Mutating an antibody Fv against a cupin domain

The target was a cupin domain from Peptoniphilaceae: MKYSVKDTSAKAHNIYESDNQVVTHLNLKAGESIPSHNSDMSVVVVIYEGEIIFTEENKDYTIKAGDIITLKPNLSHSLKALEDSKLMVIKSDLK

The starting binder was an antibody Fv: VH: QVQLVQSEAEVKKPGSSVKVSCKASGGFSRNSIISWVRQAPGQGLEWMGGIKPIRGTTNYAQKFQGRVTITADKSTSTAYMELSSLRSEDTAVYYCARGTDFLFSPGSTGLDYWGQGTLVTVSS VL: DIQMTQSPSSLSASVGDRVTITCRASQSVIFGLNWYQQKPGKAPKLLIYADDALQSGVPSRFSGSGSGTDFTLTISSLQPEDFATYYCQQSLELPYTFGQGTKVEIK

A model of the two together, with the target as the first chain:
């Protein structure tokens, strides 16, 4: 099945949900940040527009289109947008 | 579509317990979060706690810690909220409402499906 | 706990008016601010989630704006069916918390 980002300016919305996965689209404006948090699921972050600083525990990664970040469950992380950015956050309960 | 159907209204005496059920006709997913929200007559909405029915994780508002127990039965797709040591100020409509795991733990989406509400009256 | 404060507690307006309701959080709730409409005798209905996303099936006259601690629900042209009480709610951090509500009366 094909799922598409809605043609909206919404900051965040879920594109896809299943029994064990959630895909969330984020629109971040330059300078916006998501404070340190974690997830009880495995996480893949796919950026396709813009540039962000992704922080895992105490390591920073600058990522842009073509890059992904993967996280095991329960690792703390945060994000800061360096410019207007669009990304997908894929959360999966891998068992 | 998901429908949340709650048990019937109840009249209870102070000091007793009530257990309200909430059946999800579309079932639970691993990402489902069932919240319990109450509303006393003429008052606003108050979140009591919630459960991820498949994963078993529960969380309670501090005000209700020790008096509320939230459980779920996966086989019947039914969530339960039990409130003990009832007092007259516990008279309220009790709602179950569904959200989904969102962005970051412990965050949830907005509550997009609500049960019809269960009136619990505590009278002496 | 994150406290949510709505303003005003009630208002009266005429059909066609632009109505604005504000919500202030005691700390940042970015991406976690939701708005609900509740009519007498009914369960609340989700209008806006994730600060500014319009829920499916909600009329476009409803919009959300704001970020961080200060948020606004706007009804661009009030309709008779918009008589209700409106609640903001944060669902970013536990416990999830609601504002005290804003009653909108049609004049």
């Amino acid at each position: 099945m094909k799922y598409s980002v809605k043609d909206t300016s919404a900051k965040a919305h879920n594109i896809y949900e299943s029994d064990n996965q959630v895909v969330t689209h984020l629109n971040l404006k330059a300078g916006e940040s998501i404070p340190s948090h974690n997830s009880d699921m495995s996480v893949v972050v796919v950026i396709y527009e813009g540039e962000i600083i992704f922080t895992e525990e105490n390591k920073d990664y600058t990522i842009k289109a073509g890059d992904i970040i993967t996280l095991k469950p329960n690792l703390s992380h945060s994000l800061k947008a360096l410019e207007d950015s669009k990304l997908m956050v894929i959360k999966s309960d891998l068992k | 579509q998901v429908q949340l159907v709650q048990s019937e209204a109840e009249v209870k005496k102070p000091g007793s317990s009530v257990k309200v059920s909430c059946k999800a006709s579309g079932g639970f997913s691993r990402n489902s979060i069932i919240s319990w929200v109450r509303q006393a007559p003429g008052q606003g909405l108050e979140w009591m706690g919630g459960i991820k029915p498949i994963r078993g994780t529960t969380n309670y508002a501090q005000k209700f810690q020790g008096r509320v127990t939230i459980t779920a039965d996966k086989s019947t797709s039914t969530a339960y909220m039990e409130l003990s040591s009832l007092r007259s100020e516990d008279t309220a409509v009790y709602y179950c409402a569904r959200g989904t795991d969102f962005l970051f733990s412990p965050g949830s989406t907005g509550l997009d499906y609500w049960g019809q509400g269960t009136l619990v009256t505590v009278s002496s | 706990d994150i406290q949510m404060t709505q303003s005003p507690s009630s208002l009266s307006a005429s059909v066609g008016d632009r109505v604005t309701i504000t919500c202030r959080a005691s700390q940042s709730v970015i991406f976690g601010l939701n708005w609900y409409q509740q009519k007498p005798g009914k369960a609340p209905k989700l209008l806006i989630y994730a600060d500014d996303a319009l829920q499916s099936g909600v009329p476009s006259r409803f919009s959300g704006s704001g970020s961080g601690t200060d948020f606004t629900l706007t009804i661009s042209s009030l309709q008779p069916e918009d008589f209700a009480t409106y609640y903001c709610q944060q669902s970013l951090e536990l416990p999830y918390t609601f504002g005290q509500g804003t009653k909108v009366e049609i004049k």

Every structure and binding effect below came from prediction, with no laboratory test behind it. Numbering runs sequentially along each chain. Binder residues are marked heavy-chain or light-chain, and unmarked residues are the target's.

The site combined strands and loops. Heavy-chain CDR-H3 lay across T24, L26, I34 and H37, near K91. CDR-H1 met the loop around D19, beside E17, while CDR-H2 formed salt bridges with D40 and D93. The light chain covered K11 to H13. The starting design served as the initial running best.

The first mutant combined heavy-chain T to M at position 100 with light-chain D to A at position 51 and D to F at position 52. It appeared to impair predicted binding severely. The threonine had hydrogen-bonded to E17, and the aspartates had held K11 by its charge and its backbone. The mutant could not be placed reliably, so no single loss could be blamed.

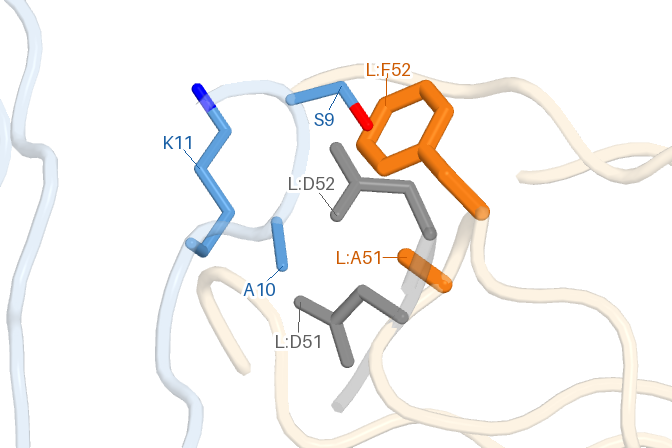
Light-chain D to A at position 51 and D to F at position 52 near S9, A10 and K11, with old side chains gray, new ones orange and target residues blue. Dashes in these pictures mark polar contacts in a single prediction; the text goes by what most predictions agree on, which may be fewer bonds.

With heavy-chain R to S at position 30, T to K at position 100 and T to S at position 109, a mutant was expected to come out about level with the running best. Position 30 lost its salt bridge to D93 but kept its backbone bond to D19, while the lysine gained a salt bridge to E17. These changes may have offset each other. Position 109 had only grazed N14.

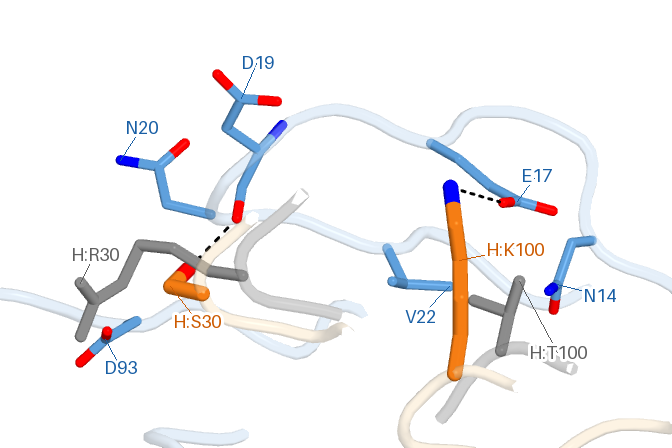
Heavy-chain R to S at position 30 and T to K at position 100, with E17, D19 and D93.

Heavy-chain F to L at position 28 versus the running best: the two were predicted to bind about the same. This CDR-H1 phenylalanine had merely brushed D19, and the leucine made no lasting contact, so little was probably at stake.

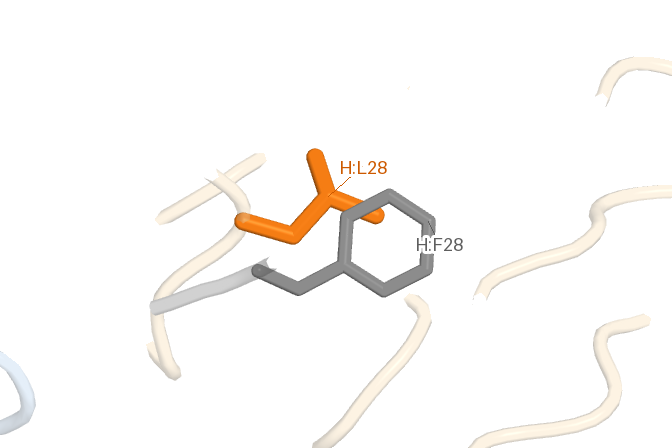
Heavy-chain F to L at position 28, with no target residue close enough to draw.

Within CDR-H3, heavy-chain L to M at position 103 plus S to G at position 105 left computed affinity essentially unaltered. Methionine kept the leucine's contacts with L26 and K91 and also reached I34. Glycine traded the serine's backbone bond with N38 for one with K91, perhaps an even exchange.

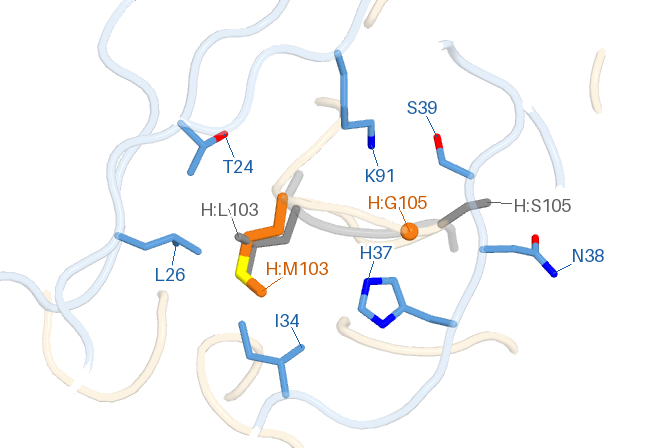
Heavy-chain L to M at position 103 and S to G at position 105, with L26, I34, N38 and K91.

The heavy-chain substitutions T to V at position 100 and L to I at position 103 enhanced predicted affinity, and this mutant became the running best. Valine stayed against E17 without the threonine's hydrogen bond. Isoleucine spread from L26 onto T24 and V89, while the backbone bond to K91 passed to heavy-chain F102. Broader nonpolar contact may have helped, though neither mutation was tried alone.

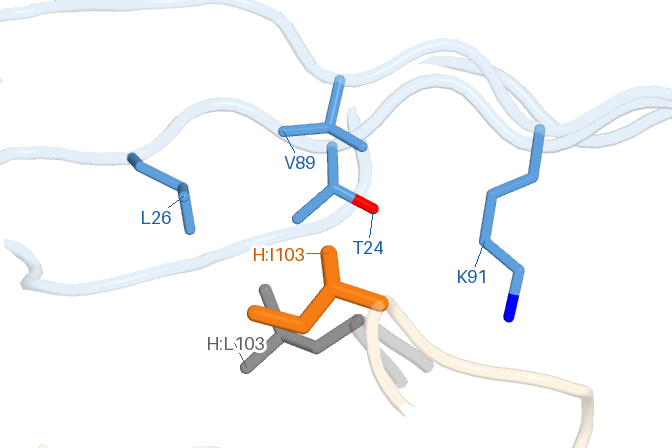
Heavy-chain L to I at position 103, with T24, L26, V89 and K91.

Heavy-chain N to D at position 31 with T to S at position 109 was predicted to weaken binding. The asparagine had hydrogen-bonded to the backbone of S18, D19 and Q21. Aspartate lost those bonds and put a negative charge near E17. That seemed the likelier cause, since position 109 again gave up only a faint contact with N14.

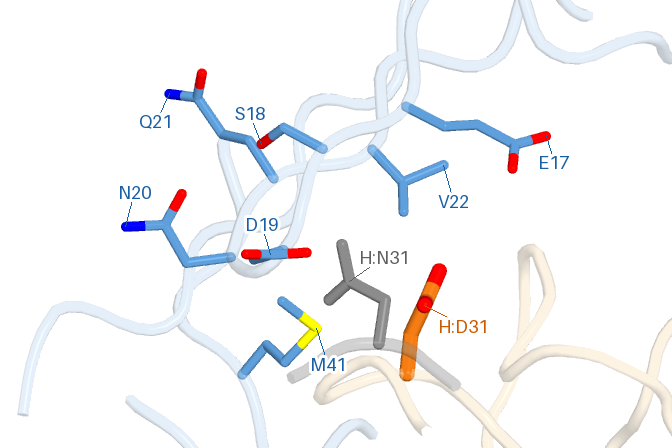
Heavy-chain N to D at position 31, with E17 through V22.

Light-chain A to Q at position 53 appeared to impair modelled binding. The small CDR-L2 alanine had sat lightly beside A10, A12 and H13, whereas glutamine rested on A10. Heavy-chain contacts with D19, N20 and E17 disappeared, suggesting that the longer side chain shifted the whole Fv.

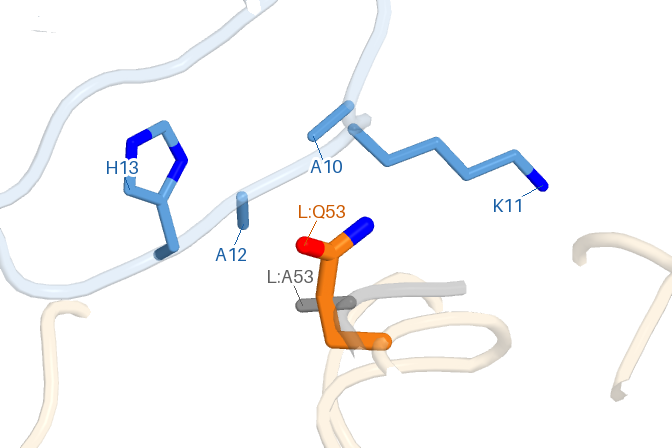
Light-chain A to Q at position 53, with A10 through H13.

Light-chain D to F at position 52, now alone, was expected to fall far behind the running best. The ring still touched K11 but could not accept the aspartate's hydrogen bond from the K11 backbone. Neighbouring light-chain D51 also lost its salt bridge to K11. This spot apparently needed a small polar partner.

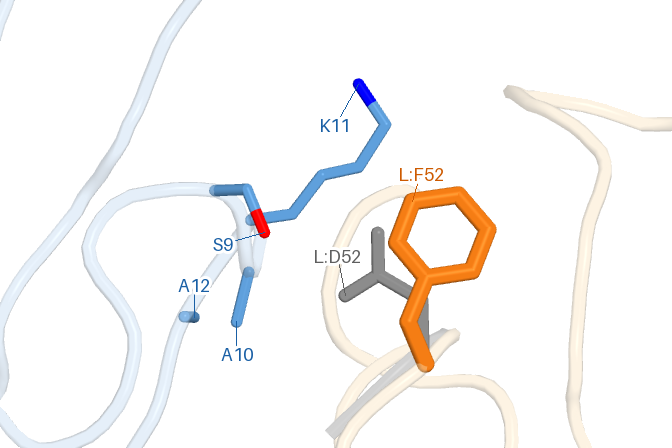
Light-chain D to F at position 52, with S9 through A12.

Set against the running best, heavy-chain S to E at position 29 was computed to bind more weakly. Serine had rested against D19. Glutamate came close to E17, and heavy-chain R30 and N31 lost their backbone bonds to D19. Repulsion plausibly pushed CDR-H1 off this acidic patch.

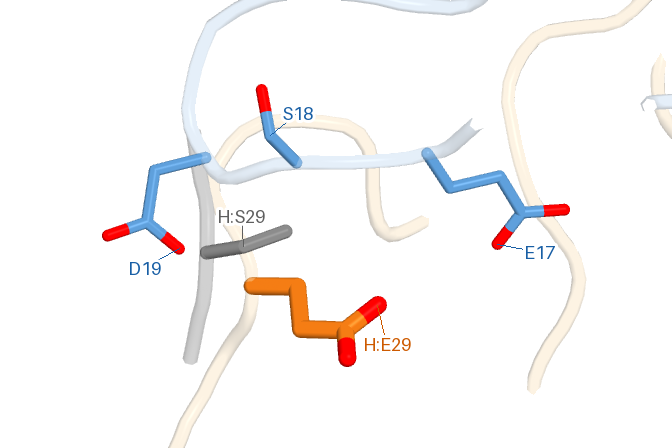
Heavy-chain S to E at position 29, with E17, S18 and D19.

Heavy-chain F to W at position 104 and S to L at position 105, with light-chain D to I at position 52, sharply decreased predicted affinity. The old residues had engaged I34 and H37, N38 and S39, and A10 and K11, respectively. No dependable binding geometry emerged. Added bulk may have hurt, but losing the aspartate could have sufficed.

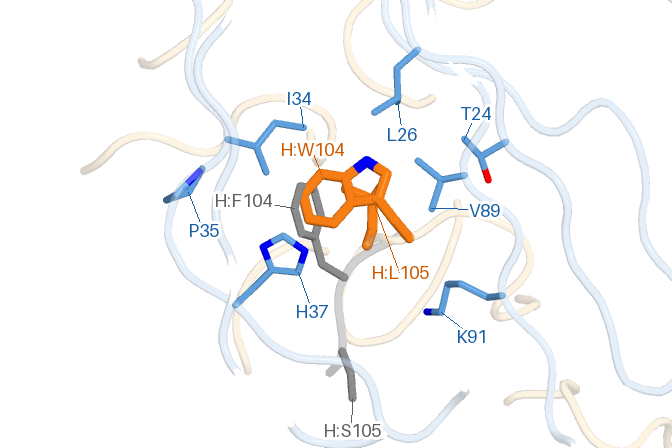
Heavy-chain F to W at position 104 and S to L at position 105, laid onto the earlier design's pose near I34, P35 and H37.

Substituting heavy-chain S to W at position 105, with light-chain Y to D at position 49 and D to Y at position 52, reduced modelled affinity. Tryptophan lost the backbone bond to N38 and only skimmed that loop. Framework position 49 let go of H13, and position 52 no longer bonded to the K11 backbone. Any of these losses could have contributed.

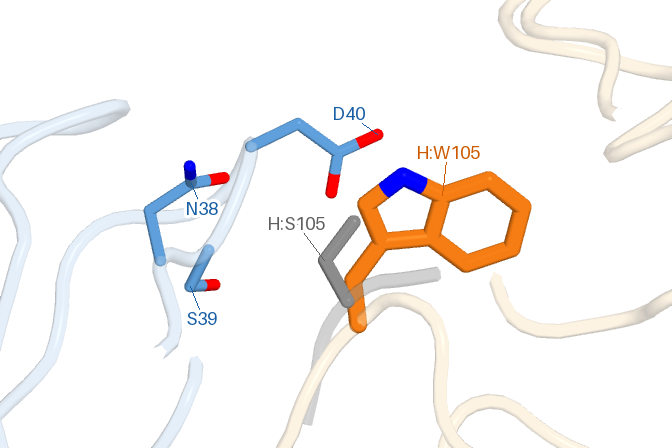
Heavy-chain S to W at position 105, with N38, S39 and D40.

Heavy-chain F to S at position 104 was predicted to leave binding roughly unchanged. Serine kept contact with H37 but lost I34, and light-chain Y49 gained a hydrogen bond to the N14 backbone. The aromatic ring therefore seemed dispensable.

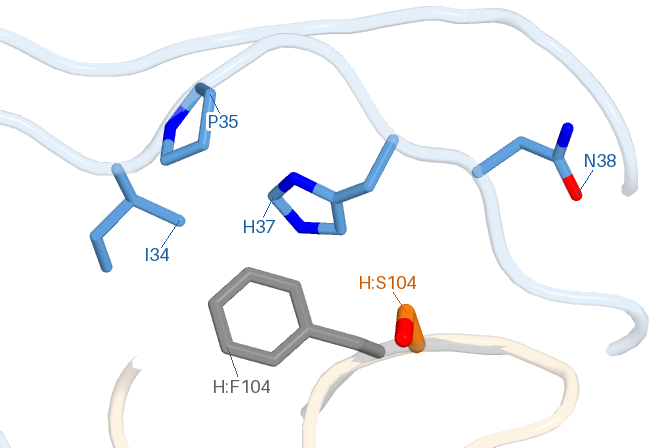
Heavy-chain F to S at position 104, with I34, P35, H37 and N38.

Heavy-chain N to V at position 31 appeared to improve predicted binding greatly, and this mutant became the running best. Valine gave up the side-chain hydrogen bonds to S18 and Q21, kept the backbone bond to D19, and nestled against N20, Q21, V22 and M41. Despite its polar rim, this spot seemed to prefer a compact hydrophobic group, probably because of V22 and M41.

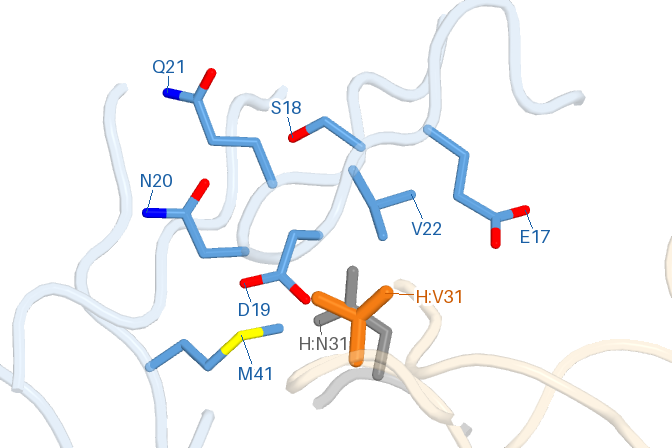
Heavy-chain N to V at position 31, with N20, Q21, V22 and M41.

Heavy-chain V to Y at position 100 was expected to come out well behind the running best. Tyrosine lay against E17 as valine had, but heavy-chain R98 lost its salt bridge to E17, and light-chain A53 left H13. Since a flexible lysine had been tolerated in an earlier combination, the rigid, bulky ring was the likely problem.

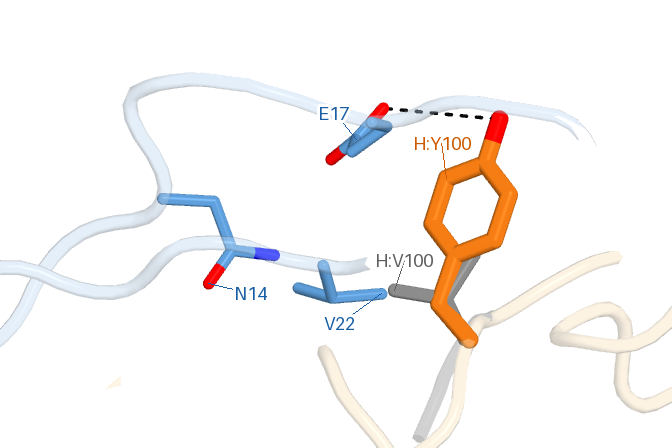
Heavy-chain V to Y at position 100, with N14, E17 and V22.

Compared with the running best, heavy-chain F to G at position 102, I to L at position 103 and F to L at position 104 gave tighter predicted binding, and all were kept. Glycine lost contact with N14 and T24 but retained the backbone bond to K91. The restored leucine at position 103 touched T24, L26 and V89 and also bonded to K91, while position 104 still met I34 and H37. Shedding the rings may have let the loop settle, though no mutation was isolated.

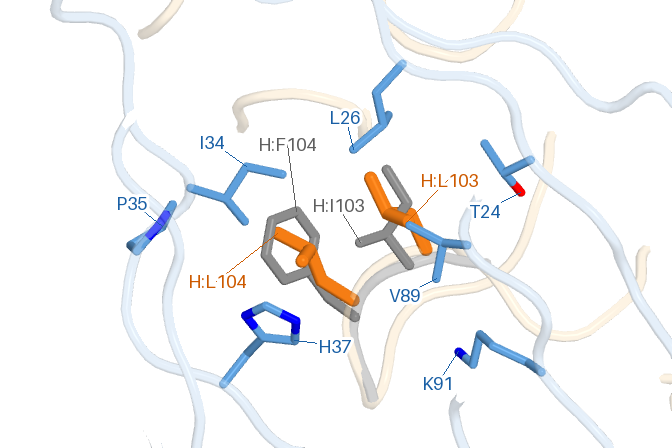
Heavy-chain I to L at position 103 and F to L at position 104, with T24, L26, I34, H37, V89 and K91.

That mutant was the overall best, with a confidently modelled interface and far stronger predicted binding than the start. It carried the new heavy-chain residues V31, V100, G102 and L104: VH: QVQLVQSEAEVKKPGSSVKVSCKASGGFSRVSIISWVRQAPGQGLEWMGGIKPIRGTTNYAQKFQGRVTITADKSTSTAYMELSSLRSEDTAVYYCARGVDGLLSPGSTGLDYWGQGTLVTVSS VL: DIQMTQSPSSLSASVGDRVTITCRASQSVIFGLNWYQQKPGKAPKLLIYADDALQSGVPSRFSGSGSGTDFTLTISSLQPEDFATYYCQQSLELPYTFGQGTKVEIK

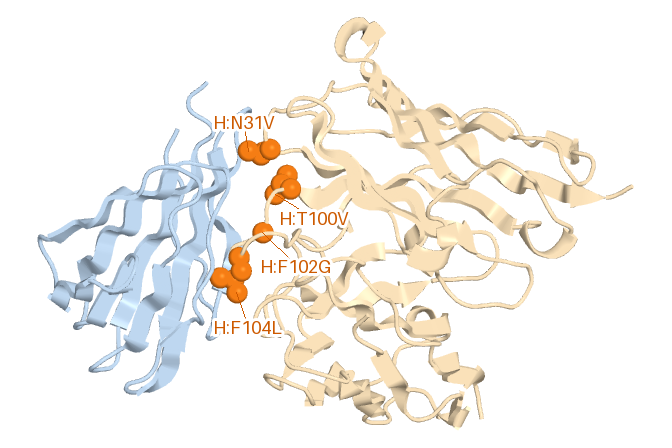
The final complex, with the target pale blue, the binder pale orange and side chains that differ from the start as orange spheres.

Overall, the predictions favored compact hydrophobic side chains: heavy-chain V31 against V22 and M41, heavy-chain V100 beside E17, and heavy-chain leucines at positions 103 and 104 over L26, V89 and I34. Heavy-chain G102 showed that backbone alone could serve beside K91. Around this core, the favored design kept light-chain D52 bonded to the K11 backbone, heavy-chain backbone bonds to D19 and N38, and basic residues facing E17, D40 and D93. The predictions disfavored acidic residues at heavy-chain positions 29 and 31, tyrosine at heavy-chain position 100, glutamine at light-chain position 53 and replacement of light-chain D52 by a bulky hydrophobic residue. Large side chains at heavy-chain position 105 also looked unfavorable, although they appeared only alongside other mutations.